The target is a putative flagellar FlbD family protein from Bacillota.

Target sequence: MIKLTKFNSQTNKKGEFVLNAEIIETIEETPDTVITLTNGKKFIVEEAMDEIVRRVMKYRRALHQF

Starting antibody Fv, with VH and VL each numbered sequentially: VH: QVQLVQSGAEVKKPGSSVKVSCKASGGRINSLAISWVRQAPGQGLEWMGWIYAFLDEANYAQKFQGRVIITADESSNTAYMELNSLKSEDTAVYYCAKLQIIYGSITLSVHLQYFDIWGQGTMVTVSS VL: DIVLTQTPLSLPVSLGDQASISCRSSQSLDDSDGYRSLHWYLQKPGQSPKLLIYKISNRASGVPDRFSGSGSGTDFTLKISRVEAEDLGVYFCSQAAGSTSVTFGAGTKLELK

Predicted structure:
Amino acid sequence: MIKLTKFNSQTNKKGEFVLNAEIIETIEETPDTVITLTNGKKFIVEEAMDEIVRRVMKYRRALHQF
Amino acid sequence: QVQLVQSGAEVKKPGSSVKVSCKASGGRINSLAISWVRQAPGQGLEWMGWIYAFLDEANYAQKFQGRVIITADESSNTAYMELNSLKSEDTAVYYCAKLQIIYGSITLSVHLQYFDIWGQGTMVTVSS
Amino acid sequence: DIVLTQTPLSLPVSLGDQASISCRSSQSLDDSDGYRSLHWYLQKPGQSPKLLIYKISNRASGVPDRFSGSGSGTDFTLKISRVEAEDLGVYFCSQAAGSTSVTFGAGTKLELK
């Protein structure tokens, strides 16, 4: 599980949420960071592509150590 | 917005090397995929290669393999392209460009897409 | 490698004309997992290339709606509904394959009659 942030324009507040890293299929910046899940669902998040990749790699390393 | 500013024009002799710089502003060079594209006078565009320093990954077009070195320096926020063993046919304008990619998280793969921001170009003339 | 063939190589127009530029790929771009597509650049005289259309039909920031892109498979088209003086220059299509190959069409020069 990794923590990500999307902007909620109605509350003018960044909304944190937790996502299973294993269902992230693609990450792209155009220029917004868009995550596409394996089921085709898309999220626009505040984190940059390289930060998300770091979090996914950290998650995978944690699983491997146990 | 990211901007890319390149070093000035160069005149080189055959057999020498050239190193063109590409300084980024509005973003960190290590977080950018940077590509190099050249254009000989009156000709089309020719892709040379790319670097993404965050992933420690660089690839070169087959034509330039063994002659080109693409690097990035985080402390100066600058990417570089070095072309060795220069010939007269290497006379061209050399562009750096910000490369948009798709990262495949399942397959751990990078997929090149398009160039959204270009440097102003650097003329390199190779003559005796 | 995928070859991109642009036609015409030169397109003389009058201001206000509609213009149409073709790009044909040697292989279908439809079989990609969303990773392969076709893009267009404009290089105005004395300038760097600039992104015009990405992923077939999406206009880059600041590109007027008189520009439209379309196509699928091997056949792609860029259209300008009414040519203006600032549209003159060379148009390039491009595609990328994986992380090791980017190719460009030879270019189409849009110029006044």

All structures here are predicted, and every statement about binding rests on a computed assessment of those interfaces, not on measurement.

The first variant is VH Y114W, in CDR-H3, where the tyrosine only grazes T30 in a loop of the target. Predicted affinity decreases sharply relative to the starting design, and the complex can no longer be modelled with confidence. So faint a contact does not explain the loss. The larger indole may disturb how the base of CDR-H3 sits within the antibody. The starting design remains the parent.

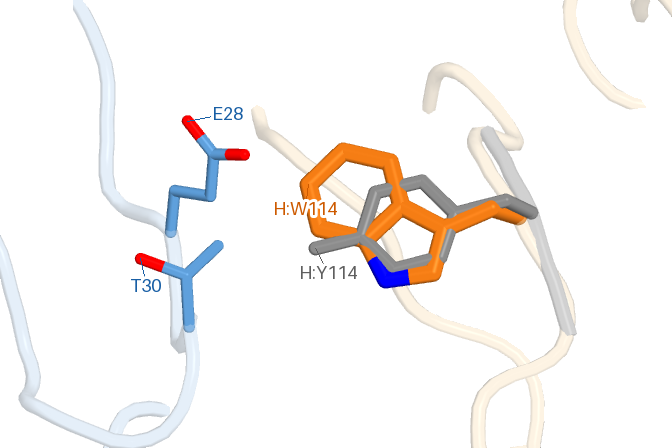
VH Y114W laid onto the parent's pose near target E28 and T30, with the old side chain in gray, the new one in orange and target residues in blue. Throughout, dashed lines are the polar contacts of just the one model drawn; only those that persist from model to model count as bonds in the text.

VH S105F lies further out along CDR-H3. The serine rests against target I24, while its backbone hydrogen-bonds to the backbone of E25 and to R60. With phenylalanine, predicted affinity decreases. Both hydrogen bonds survive, and the ring reaches target I24, E25, I27, V53, V56 and R60, a largely nonpolar patch that looks inviting. But VH Y103 loses its packing against target I27, and VH I106 loses I24. The ring probably wins its contacts by displacing its neighbors, and the serine stays.

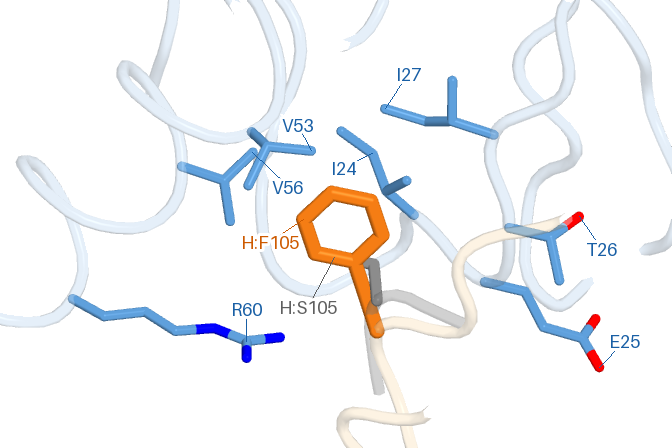
VH S105F with target I24, E25, T26, I27, V53, V56 and R60.

In VH I101P, the CDR-H3 residue being replaced is an isoleucine that lies against M49 on the target's helix. The result is a large decrease in predicted affinity, with no dependable structure for the complex. Proline gives up the branched side chain that suits a methionine, and it also removes a backbone NH and restricts the loop's conformation. Either effect could be responsible. The parent is unchanged.

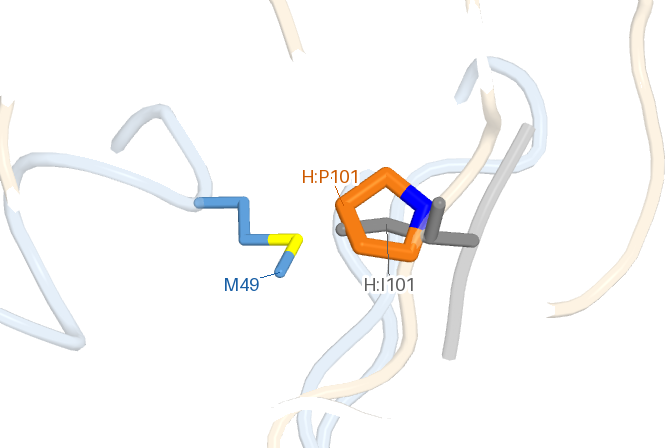
VH I101P beside target M49.

VH Q100N shortens a CDR-H3 side chain that hydrogen-bonds to the backbone of target E29. Predicted affinity increases. Asparagine makes the same hydrogen bond, and VH Y103 now also packs against target M49. The likely reading is that a shorter, less flexible amide holds the strand just as well while letting the loop settle more closely against the helix. This variant becomes the parent.

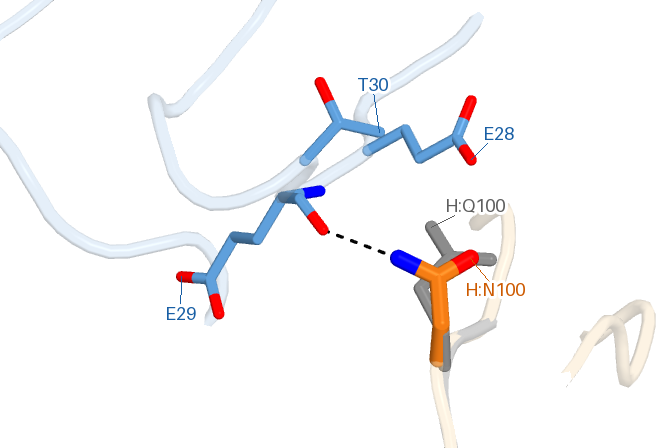
VH Q100N with target E28, E29 and T30.

VH L108Y, also in CDR-H3, changes a leucine that just brushes M57 and R60 on the target's helix. Here predicted affinity decreases. The tyrosine does engage R60, lying against it and forming a hydrogen bond, but VH Y103 loses its packing with both target I27 and M49. A polar contact at the margin, where it competes with water, seems poor compensation for unseating a central aromatic residue. Leucine is retained.

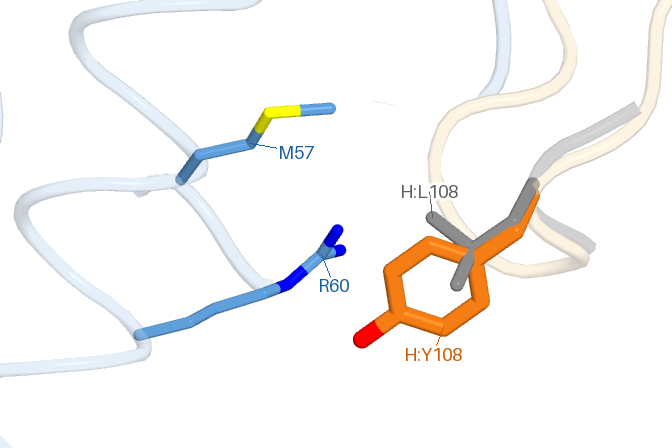
VH L108Y with target M57 and R60.

VH S105Y puts a tyrosine in place of the serine that touches target I24 and makes backbone hydrogen bonds to E25 and R60. Predicted affinity falls far below that of the Q100N parent, and the model gives no reliable placement on the target. Together with the phenylalanine result, this suggests that an aromatic ring is too bulky here. The hydroxyl may make the fit harder still, although the two replacements have different parents. S105 is kept.

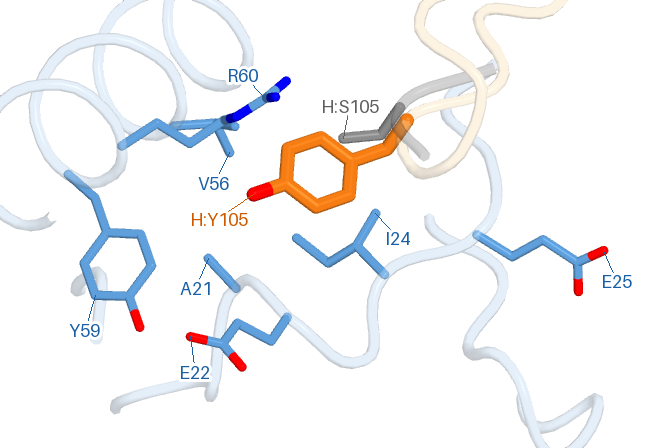
VH S105Y with target A21, E22, I24, E25, V56, Y59 and R60.

VH I102V trims a single carbon from the CDR-H3 isoleucine that lies across target T26 and E28. A steep decrease in predicted affinity follows, and the binding mode becomes uncertain. Alternate residues of a strand point the same way, so T26 and the aliphatic part of E28 offer a shared surface, which valine may be too short to cover. That is only a partial explanation for so large a response to so small a change. The parent keeps its isoleucine.

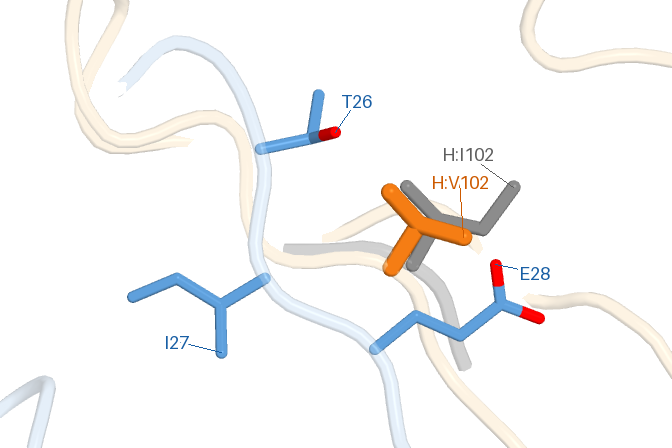
VH I102V with target T26, I27 and E28.

VH F54M is in CDR-H2, where the parent's phenylalanine leans on D50, V53 and R54 of the target's helix. Predicted affinity decreases greatly. Methionine still touches D50 and V53 but loses R54, and new packing of VH S31 against target D50 and VH I106 against target T38 does not make up the difference. A flat, rigid ring probably covers this stretch of helix better than a flexible chain of similar hydrophobicity. The replacement is dropped.

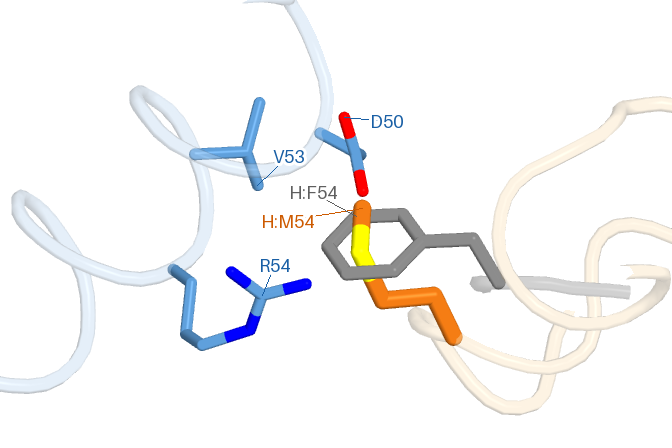
VH F54M with target D50, V53 and R54.

Nearby in CDR-H2, VH Y52L replaces a tyrosine that has only glancing contact with target M49 and D50. The decrease in predicted affinity is large, and no trustworthy model of the complex emerges. The direct contacts are too slight to account for this. The ring may help support the surrounding loops, including the one that presents VH F54, in a way that leucine cannot. Y52 stays in the parent.

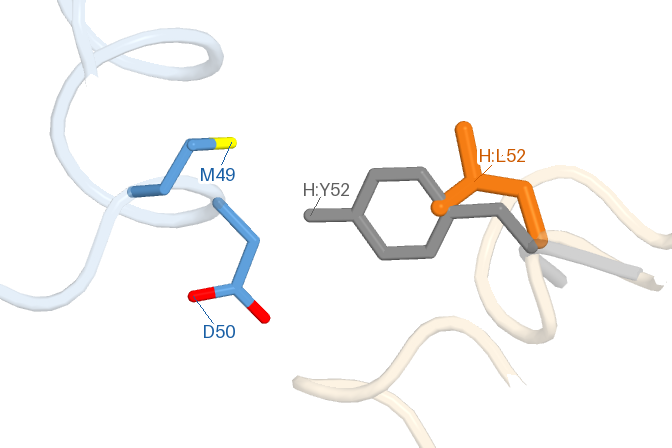
VH Y52L laid onto the parent's pose beside target M49 and D50.

VH S31R introduces a positive charge in CDR-H1, at a serine that hydrogen-bonds to target D50. Predicted affinity decreases markedly. The arginine packs against D50 and forms a salt bridge with it, and VH I106 picks up target T38, but VH Y103 comes away from target M49. Complementary charge is evidently not enough. Making room for a long side chain where a short one already reaches its partner may shift the antibody on the helix. The variant is set aside.

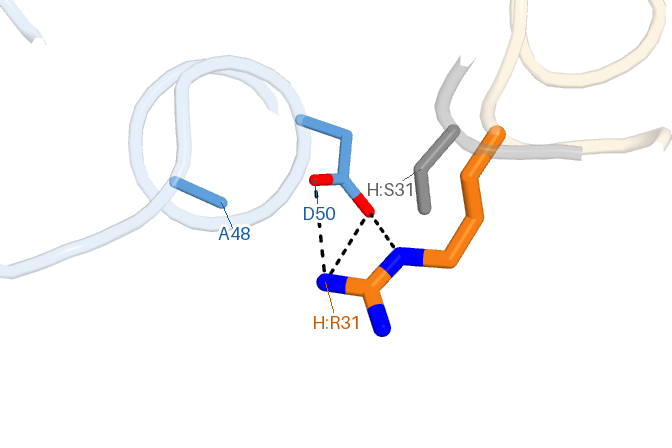
VH S31R with target A48 and D50.

On the other chain, VL K55G removes the CDR-L2 lysine that forms a salt bridge with target E28. This produces a major decrease in predicted affinity and leaves the antibody's position on the target unresolved. Glycine cannot pair with the glutamate, which is left beside VH I102 without that countercharge. The lost salt bridge is the simplest explanation, though added backbone flexibility could contribute. The parent is still the Q100N design.

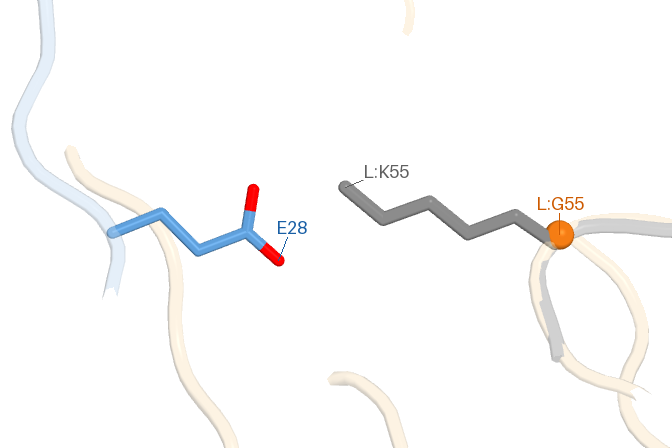
VL K55G laid onto the parent's pose beside target E28.

VH G104N adds a side chain to a CDR-H3 glycine that makes only marginal contact with target E25 and T26. Predicted affinity increases over the parent. The asparagine packs against T26 and VH I106 gains contact with target T38, while VH Y103 gives up its packing on target I27 but keeps its backbone hydrogen bond there. Asparagine tolerates many of the backbone conformations that glycine adopts, so it plausibly adds surface against the strand without straining the loop. The new parent is VH Q100N/G104N.

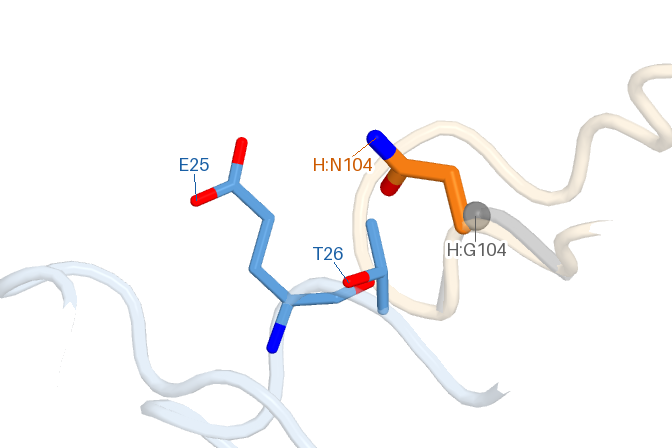
VH G104N with target E25 and T26.

VH Y103D alters the adjacent tyrosine, which pairs backbone to backbone with target I27 and lays its ring against M49 and V53. Predicted affinity decreases drastically, and there is no convincing bound arrangement. Aspartate could in principle keep the backbone bond, but it removes the ring and brings a negative charge to a nonpolar surface close to target D50. Both are likely to be costly, and the tyrosine is retained.

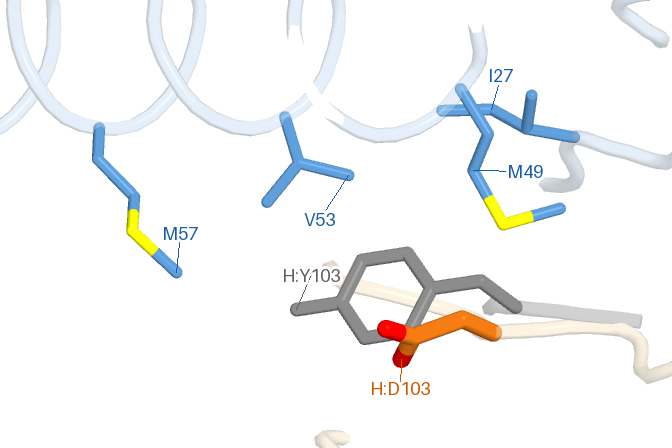
VH Y103D laid onto the parent's pose with target I27, M49, V53 and M57.

VH S31E places an acid at the CDR-H1 serine that hydrogen-bonds to target D50. For this variant, predicted affinity decreases. The glutamate sits against D50, bringing like charges together, and the parent's salt bridge between VH R28 and target D50 is lost. Repulsion probably contributes, but since arginine also fares poorly here, the common lesson seems to be that a short, neutral hydrogen-bond donor fits better than a long side chain of either charge. The parent keeps S31.

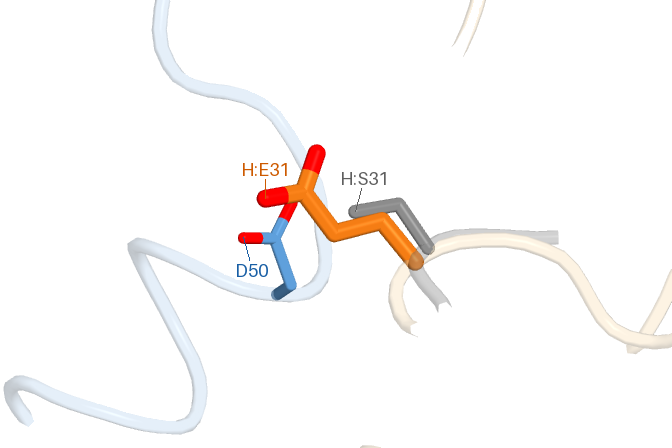
VH S31E beside target D50.

VH S105Y is now made in the Q100N/G104N parent, where the serine still contacts target I24 and bonds through its backbone to E25 and R60. Once more predicted affinity decreases sharply, and the modelled complex is too uncertain to interpret. Asparagine next door does not rescue the tyrosine, which supports the inference that this position has too little room for a ring. The replacement is not carried forward.

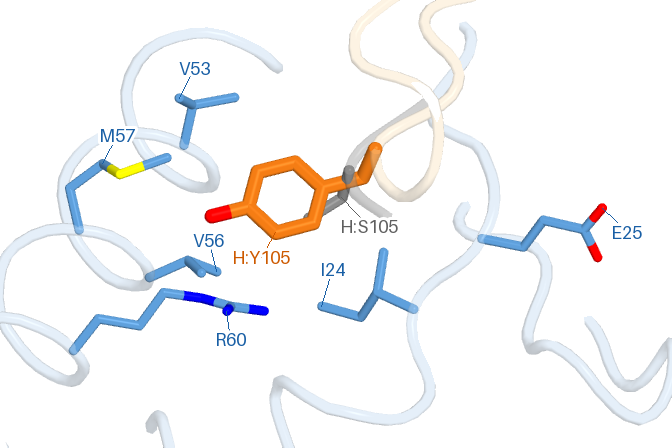
VH S105Y with target I24, E25, V53, V56, M57 and R60.

The best design is therefore VH Q100N/G104N, with VL unchanged. Its predicted affinity is far higher than that of the starting design, and its interface is modelled with confidence.

Final sequence: VH: QVQLVQSGAEVKKPGSSVKVSCKASGGRINSLAISWVRQAPGQGLEWMGWIYAFLDEANYAQKFQGRVIITADESSNTAYMELNSLKSEDTAVYYCAKLNIIYNSITLSVHLQYFDIWGQGTMVTVSS VL: DIVLTQTPLSLPVSLGDQASISCRSSQSLDDSDGYRSLHWYLQKPGQSPKLLIYKISNRASGVPDRFSGSGSGTDFTLKISRVEAEDLGVYFCSQAAGSTSVTFGAGTKLELK

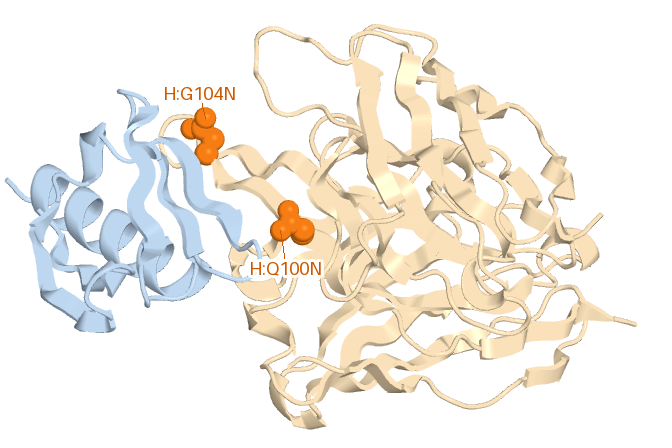
The whole final complex, with the target in pale blue, the antibody in pale orange and the side chains that differ from the start as orange spheres.

The predictions favor a binder that runs CDR-H3 along the target's E25 to E29 strand and covers the neighboring helix with nonpolar side chains. Along the strand, the backbones of VH Y103 and S105 pair with target I27 and E25, and a short amide at VH 100 reaches the backbone of E29. Target T26 is covered by isoleucine at VH 102, asparagine at VH 104 and VL Y35, while target E28 is best served by the positive charge of VL K55. VH 105 appears to need a small side chain, with VH I106 beside it packing against target I24, E25 and T38.

On the helix, the predictions favor aromatic rings at VH 52, 54 and 103 and isoleucine at VH 101, which together cover target M49 and V53. Target D50 is well matched by serine at VH 31 and a salt bridge from VH R28, although that arginine also lies near the like charge of target R54. The changes to avoid are added bulk at VH 105, 108 or 114, a long charged residue at VH 31, proline at VH 101, a shorter side chain at VH 102, and loss of the aromatic rings or the VL lysine. The modelled gains come from modest changes that preserve the strand pairing and keep VH Y103 seated on the helix, whereas extra contacts from a large side chain tend to cost more than they bring.